# Mutations in a minibinder against a Lichenibacterium PepSY domain-containing protein

The target is a PepSY domain-containing protein from Lichenibacterium: MTRAALILAVLASSCGAAVAQGPPDDAQPLACVRPARARELFFEKGLVPPIRALREASNLGNAEAIDIQLCWFRGELVYDVTLLGRDGPVTHRLVAAATGAPLGEHPNP

The starting design is a 67-residue minibinder: MKEYSKEELLEMLKEDLKEVGRLKKKRIRYKKRNGGLSSEEEREMRSDFFDFLADIIENQIERLKKQ

Modelled complex:
Amino acid sequence: MTRAALILAVLASSCGAAVAQGPPDDAQPLACVRPARARELFFEKGLVPPIRALREASNLGNAEAIDIQLCWFRGELVYDVTLLGRDGPVTHRLVAAATGAPLGEHPNP
Amino acid sequence: MKEYSKEELLEMLKEDLKEVGRLKKKRIRYKKRNGGLSSEEEREMRSDFFDFLADIIENQIERLKKQ
């Protein structure tokens, strides 16, 4: 028995991991949920309190938070925080809902 | 690490609740100023995620008071 089969199996596993992130398009859409569904998901999955995500995003964006939603993004739940800059620009910052980890700006949610 | 007293935690939660209320009002004002807001959209925003945030904080306050 040769060891060549084990090498092939390892290569296949590596390819699968790369596809898990989806296409290299940072403009993937958000699928935001209605408040009633967000309430269910919050308790079902033990999500981070939304006020914490809002403050984190506001601090990182150096801007005032004016909205927050719970959304699906790349198969994961995120808080989408809408920020209003002093000069009027609106930006969006994502926070992982399960962990509270900041995920950066999202262009044109 | 630093620990907060029951009274300090209650005050922090009450401030969080006030902040949620201010953000809800600010969001409505922003939408009216920058794009118009129909009566239907305004009503929907009143039953939104910020009401859920307030409910969470109020429940935390009530649980803490009973400790």
């Amino acid at each position: 028995m040769t060891r060549a089969a084990l090498i092939l199996a390892v290569l296949a596993s590596s390819c699968g991991a790369a596809v898990a992130q989806g296409p290299p398009d940072d403009a993937q859409p958000l699928a935001c949920v209605r408040p009633a569904r967000a309430r269910e998901l919050f308790f079902e999955k033990g999500l981070v309190p939304p006020i914490r995500a809002l403050r984190e995003a506001s601090n990182l964006g150096n801007a005032e938070a004016i909205d927050i939603q719970l959304c699906w993004f790349r198969g994961e739940l995120v808080y989408d925080v809408t920020l209003l800059g002093r000069d009027g620009p609106v930006t969006h910052r994502l926070v992982a809902a399960a962990t509270g980890a900041p995920l950066g700006e999202h262009p044109n949610p | 690490m630093k620990e907060y007293s029951k009274e300090e935690l209650l005050e922090m939660l009450k401030e969080d609740l006030k902040e949620v209320g201010r953000l809800k009002k600010k969001r409505i004002r922003y939408k009216k100023r920058n794009g118009g807001l129909s009566s239907e959209e305004e009503r929907e925003m009143r039953s939104d995620f910020f009401d859920f945030l307030a409910d969470i904080i109020e429940n935390q306050i009530e649980r803490l008071k009973k400790q």

All structures and binding outcomes described here are computational predictions, and none has been measured.

1. The first mutant, D16Y + F49M + I56E, scores below the starting design. It cannot be placed reliably on the target, so only the old contacts offer clues. Binder D16 forms a salt bridge with target R55, while F49 and I56 rest against the target's A38, I68, L70 and F42. Losing an ion pair, removing a ring or bringing charge beside F42 could each be responsible.

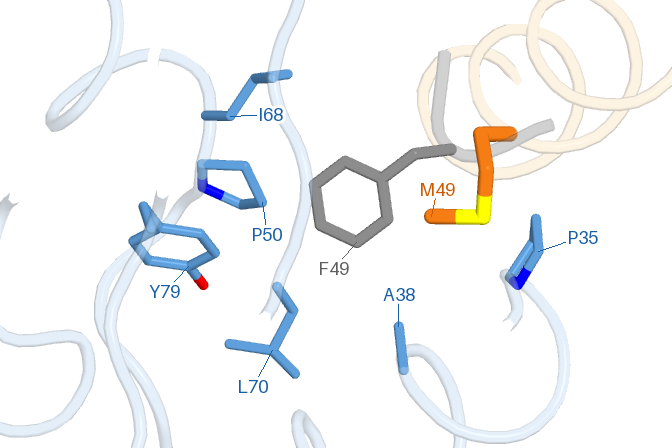
F49M near target A38, I68 and L70, with the mutant laid onto the earlier pose; the old side chain is gray, the new one orange and target residues blue. In every panel, a dashed line is a polar contact in that particular model; the text follows the consensus of the predictions, so the two can differ.

2. R27H + D48W also scores below the starting design, and its binding mode is uncertain. Binder R27 originally lies against target I66 and pairs with D67, which a shorter, mostly neutral histidine is unlikely to reproduce. The tryptophan replaces a small acid beside target P35.

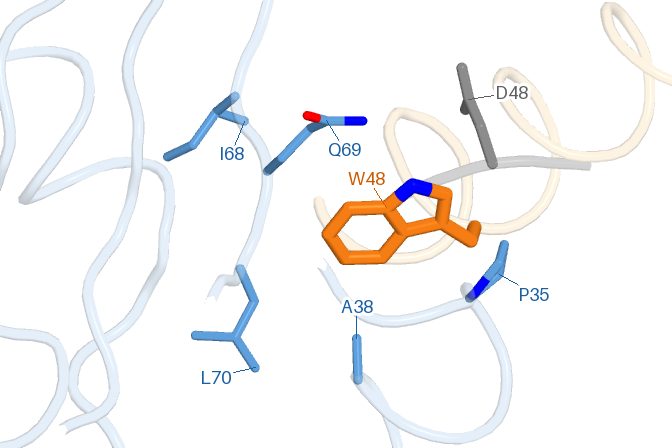
D48W near target P35, A38 and I68.

3. With V20N + R27S + F52L, the score again falls below that of the start. No dependable complex emerges. Serine cannot keep the salt bridge to target D67, and leucine offers less surface than the ring lying against target R39 and F42. Binder V20 only grazes target I51 to begin with.

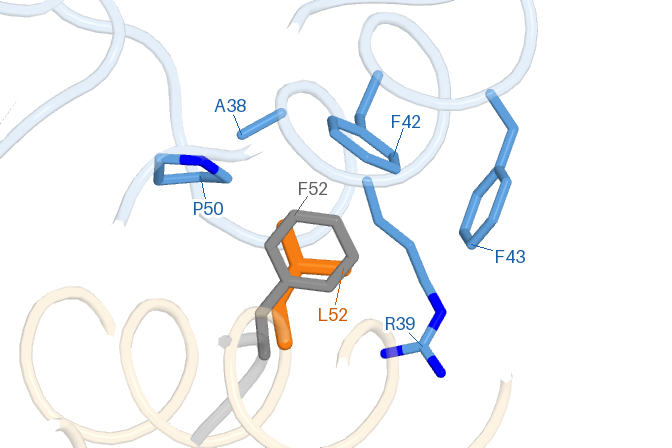
F52L near target R39, F42 and P50.

4. D16W + F52L + D55E scores below the starting design. Its position on the target is unresolved. Both of the binder's salt bridges to arginine made by aspartates are at stake: tryptophan cannot pair with target R55, and glutamate keeps the charge facing target R39 but changes its reach. F52L recurs, again alongside other mutations.

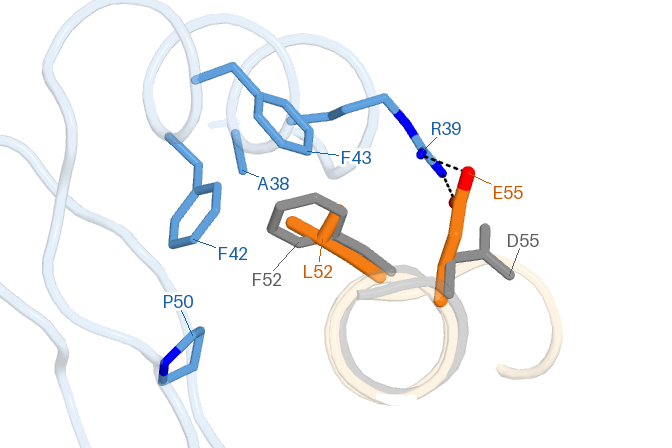
F52L and D55E near target R39 and F42.

5. E19Y + L23A scores above the start and becomes the working design. In the binder's first helix, Y19 exchanges a salt bridge with target R55 for packing against I51, L54 and R55. A23 gives up the leucine's contact with target L54 and only brushes A65 and I66, while binder D16 gains contact with I51. The ring plausibly suits this partly nonpolar target helix, and the smaller neighbour may make room for it.

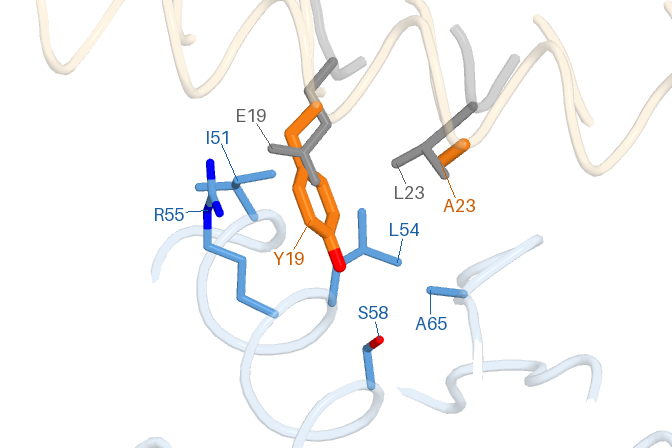
E19Y and L23A near target I51, L54, R55 and A65.

6. V20E + R46A + I56W lands far below the working design. The prediction settles on no clear arrangement. Alanine removes binder R46's salt bridge with target D67, glutamate introduces charge near the nonpolar target I51, and tryptophan may be too large for the place beside target F42.

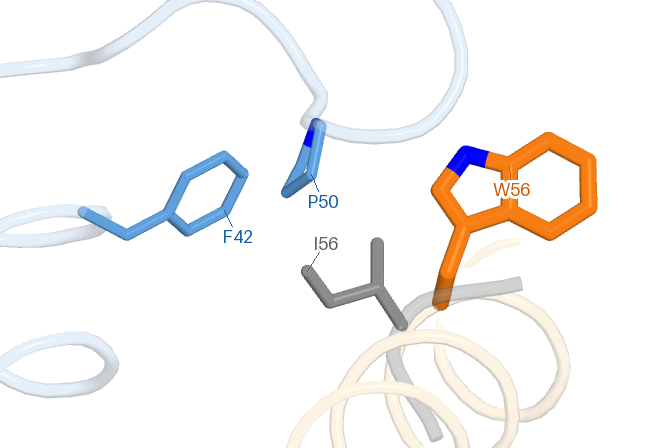
I56W near target F42 and P50, with the mutant laid onto the earlier pose.

7. D16K + Y19R scores far below the working design. No trustworthy pose is found. Both old side chains contact target I51 and R55, and D16 also balances the arginine's charge. Two positive replacements would be expected to repel R55, besides sacrificing the tyrosine ring.

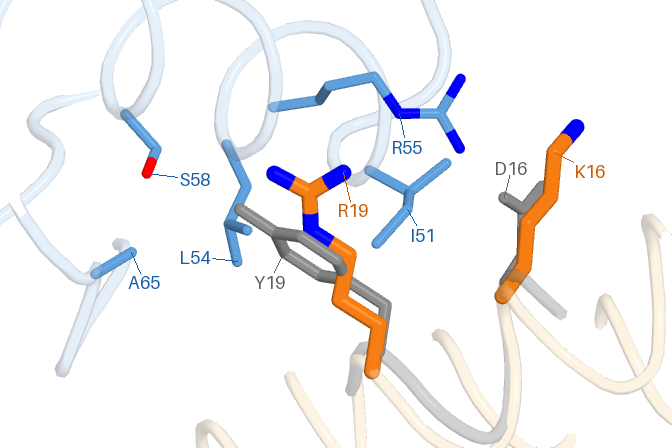
Y19R and D16K near target I51, L54 and R55.

8. For E15Y + V20H + F50M, the score is likewise far below the working design's. The complex is too uncertain to interpret. Binder E15 and V20 have only marginal contact with target R55 and I51, and F50 lies against target D67. Added bulk on the first helix or the loss of a ring on the second may be the cause.

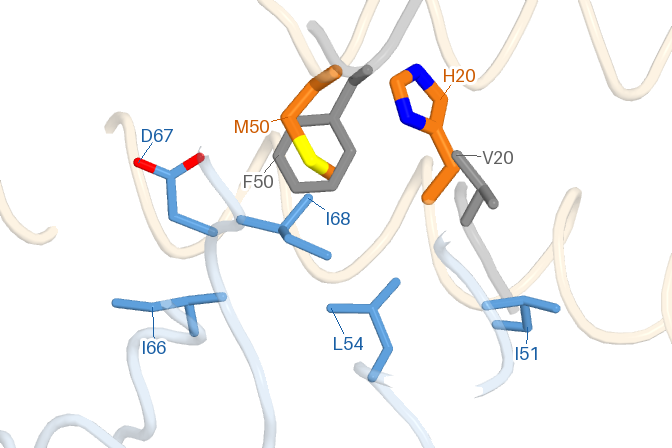
F50M and V20H near target I51, L54, D67 and I68.

9. E15N + R27K + L53A scores far above the working design and replaces it. Binder K27 keeps the salt bridge with target D67, and N15 remains marginal at target R55. A53 retains target P50 but releases L54 and I68. Binder F50 now reaches L54, whereas Y19 loses it and R46 leaves D67. The smaller residue at 53 may let the helix settle differently, though the contacts do not readily explain so large a gain.

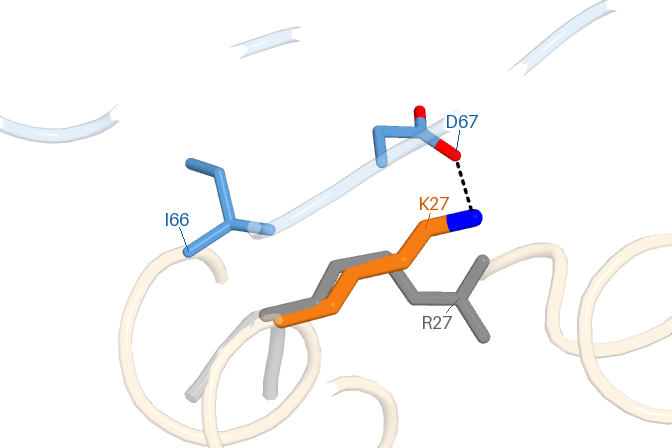
R27K near target I66 and D67.

10. D16S + K27H + D48V falls far below the new working design. Binder S16 still touches target I51 but loses the salt bridge to R55. H27 trades its bridge with target D67 for a hydrogen bond to the I66 backbone. Although V48 sits more firmly against target P35, binder D55 loses R39 and F49 loses Q69 and L70. The disappearance of several ion pairs probably outweighs the gains.

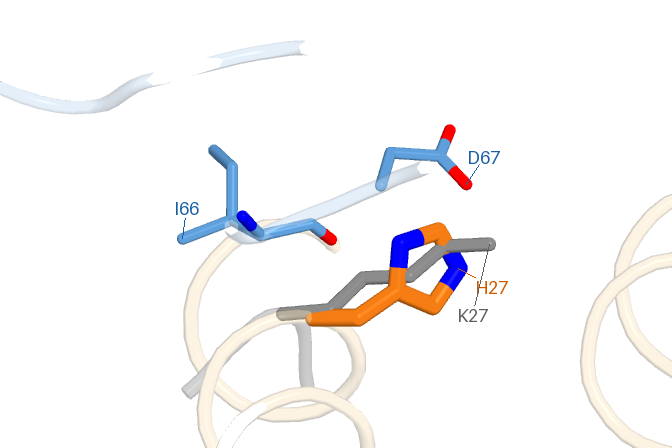
K27H near target I66 and D67.

11. The double mutant D16N + K26W scores far below the working design. Both positions stay in contact: N16 touches target I51 and hydrogen-bonds to R55, and W26 lies against target E64. Neither forms its former salt bridge, however, and binder F49 slips from target Q69. Complementary charge therefore seems to matter at one or both sites.

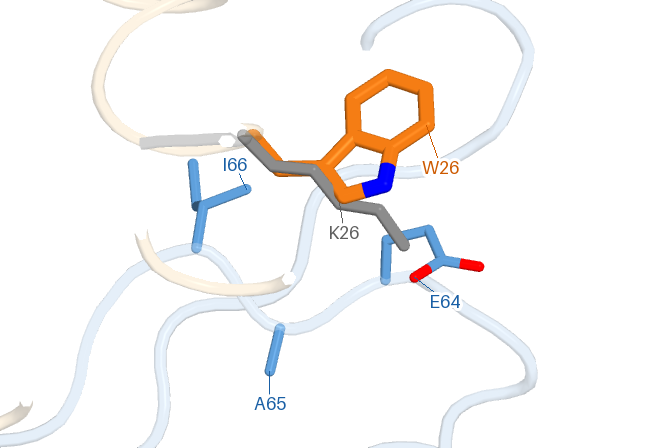
K26W near target E64, A65 and I66.

12. Y30L + D48W also comes out far below the working design. In the binder's loop, L30 keeps target I66 and L84 but misses V90. W48 spreads across target P35, A38 and R39, and binder V20 gains I51, yet the bridge from binder D55 to R39 disappears. The tryptophan may disturb that pair, so added contact need not mean stronger predicted binding.

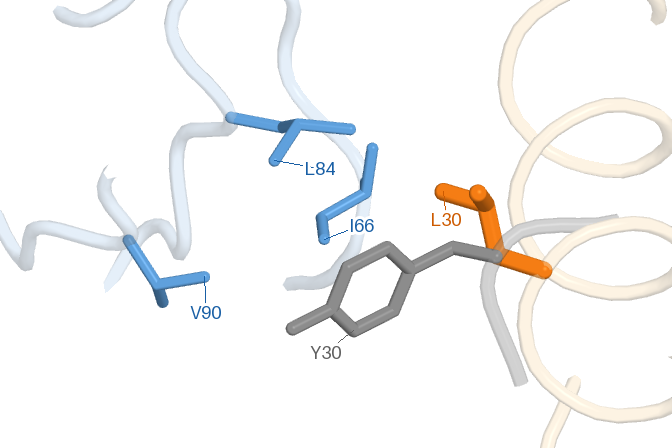
Y30L near target I66, L84 and V90.

13. V20L + Y30I + F50K scores far below the working design. Binder F50 had covered target L54, I66, D67 and I68, whereas K50 merely skims P35, and neighbouring F49 loses A38, I68 and Q69. I30 retains only target L84. Closer contact between L20 and target I51, with a few gains elsewhere, does not compensate. Placing lysine on a largely nonpolar patch is a likely cause.

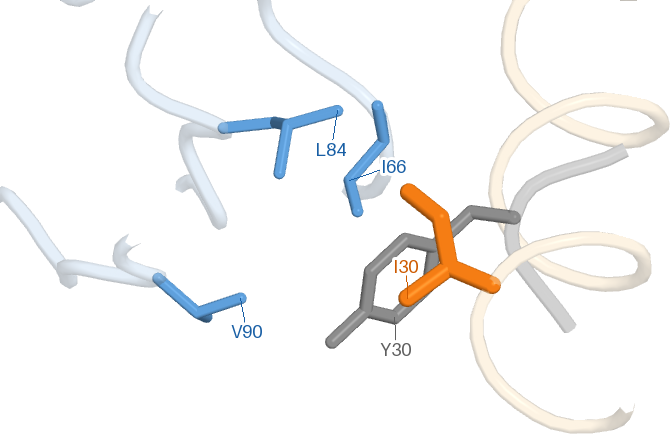
Y30I near target I66, L84 and V90.

14. D16Y + F52Y drops far below the working design. Its docking is unreliable. Binder position 16 again loses the charge that pairs with target R55, and position 52 adds a hydroxyl to the ring beside target R39 and F42. The first change could suffice, so the hydroxyl's effect remains unknown.

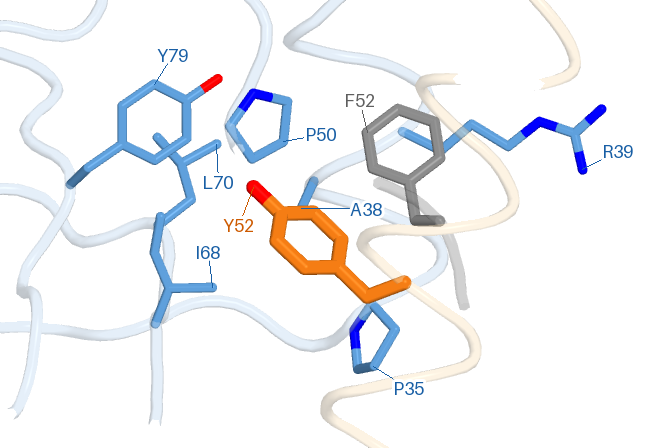
F52Y near target A38, R39 and P50.

15. N15E + V20A + M45I scores far below the working design. The restored E15 makes a backbone hydrogen bond with target R55, A20 keeps only a faint contact with target I51, and neither residue at binder position 45 engages the target consistently. These small differences do not explain the large decline.

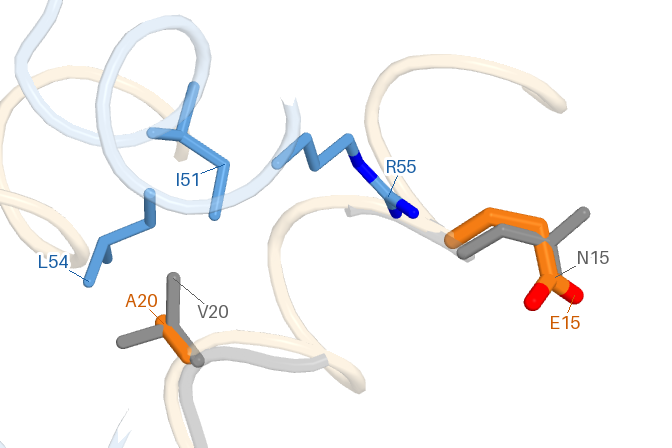
N15E and V20A near target I51, L54 and R55.

16. With D48F + F49A + I56V, the mutant scores far below the working design. Binder F49 had spanned target A38, I68, Q69, L70 and Y79; alanine reaches only I68, which binder F50 now loses. F48 rests against target P35, and V56 preserves contact with target F42 and P50. The space vacated by the F49 ring is the likeliest explanation, and a ring one position earlier apparently cannot fill it.

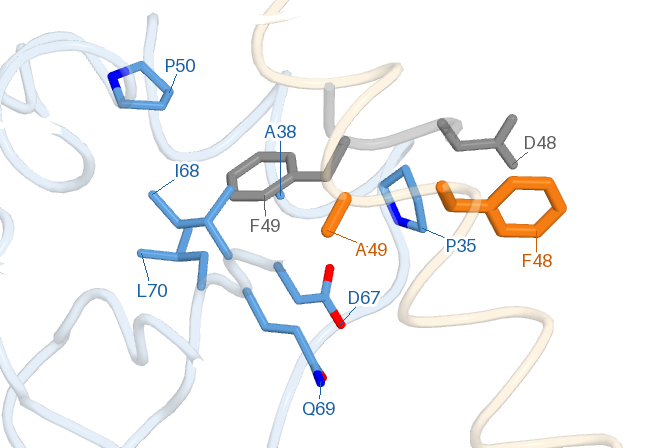
F49A and D48F near target P35, A38, I68 and L70.

17. D48E + N59T scores above the working design and is carried forward. The longer E48 lies against target P35 while keeping its charge, and T59 makes no lasting target contact. Binder M45 gains target R34 and P35, and I28 gains I66. K27 loses I66 and D67, salt bridge included, so that pair appears dispensable here. The benefit may come from this wider rearrangement.

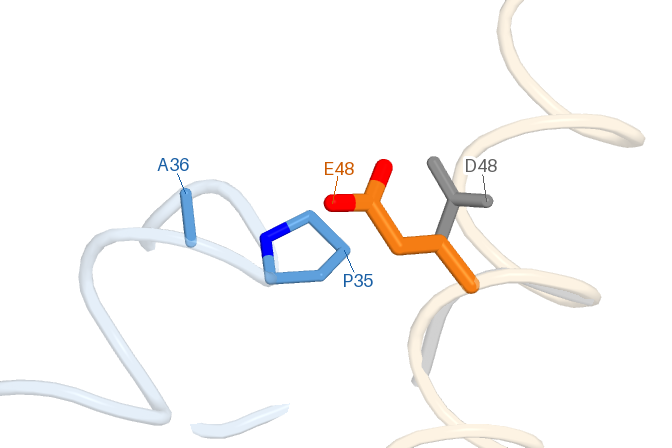
D48E near target P35 and A36.

18. A23V + E42Q + D51S scores above that design and succeeds it. Binder V23 meets target I66, where alanine had only grazed A65. Q42 stays off the interface and S51 remains marginal at target R39. Binder R46 recovers its bridge with target D67, I28 gains D67 and I56 gains P50, while F49 loses L70 and F50 loses L54 and I66. Valine may fill a small gap, but removing two negative charges could also contribute.

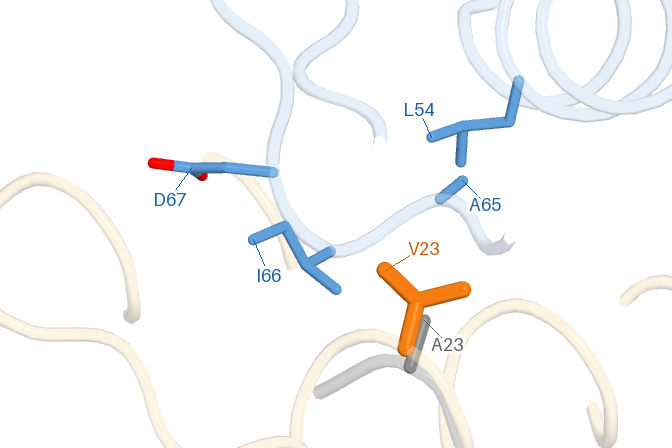
A23V near target A65, I66 and D67.

19. M45V + I56V scores about level with the working design, which is retained. V45 keeps target P35 but loses R34, and V56 keeps F42 and P49 but loses P50. Binder F49 and F50 pick up target L70 and D67, respectively, perhaps offsetting those losses. This tolerance suggests that I56V was not the main problem in mutant 16.

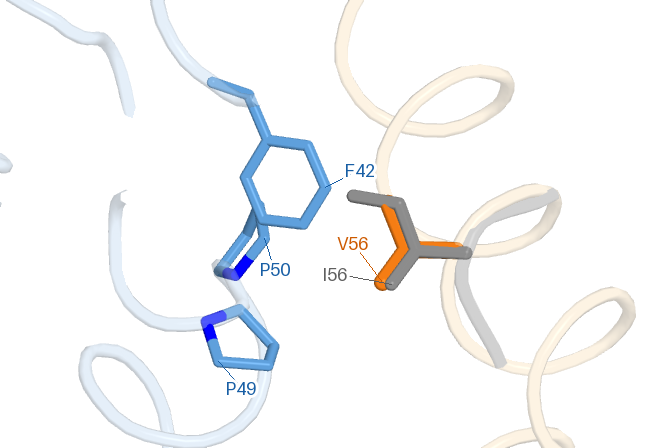
I56V near target F42, P49 and P50.

Mutant 18 is the best design overall, scoring far above the start with a confidently predicted interface. It carries E15N + E19Y + L23V + R27K + E42Q + D48E + D51S + L53A + N59T.

Its sequence is: MKEYSKEELLEMLKNDLKYVGRVKKKKIRYKKRNGGLSSEEQREMRSEFFSFAADIIETQIERLKKQ

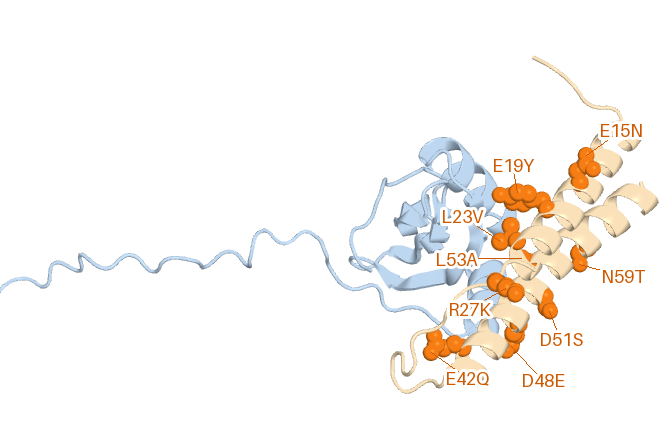
The final complex, with the target pale blue, the binder pale orange and side chains that differ from the start as orange spheres.

The predictions favor a nonpolar centre bordered by complementary charges, although no mutation was tested alone. On the binder's second helix, they favor phenylalanine at 49 against target P35, A38, P50, I68, Q69 and Y79, at 50 against I68, and at 52 against A38, R39, F42 and P50. Alanine suits position 53, and isoleucine or valine suits 56, beside target F42 and P49. On the first helix, they favor tyrosine at 19 across target I51, L54 and R55, with valines at 20 and 23 meeting I51 and I66. Binder I28 and M45 extend the contact to target I66 and P35, respectively.

Around this centre, the favored design pairs binder D16 with target R55, K26 with E64, R46 with D67 and D55 with R39, and places glutamate at 48 against P35. Every mutant that replaces D16, V20, Y30 or one of the three interface phenylalanines scores lower, though Y30 is not among the final contacts. The predictions also disfavor positive charge facing target R55, charged residues at binder positions 50 and 56, tryptophan at 56, and hydrophobic replacements at 48, even where these add contact.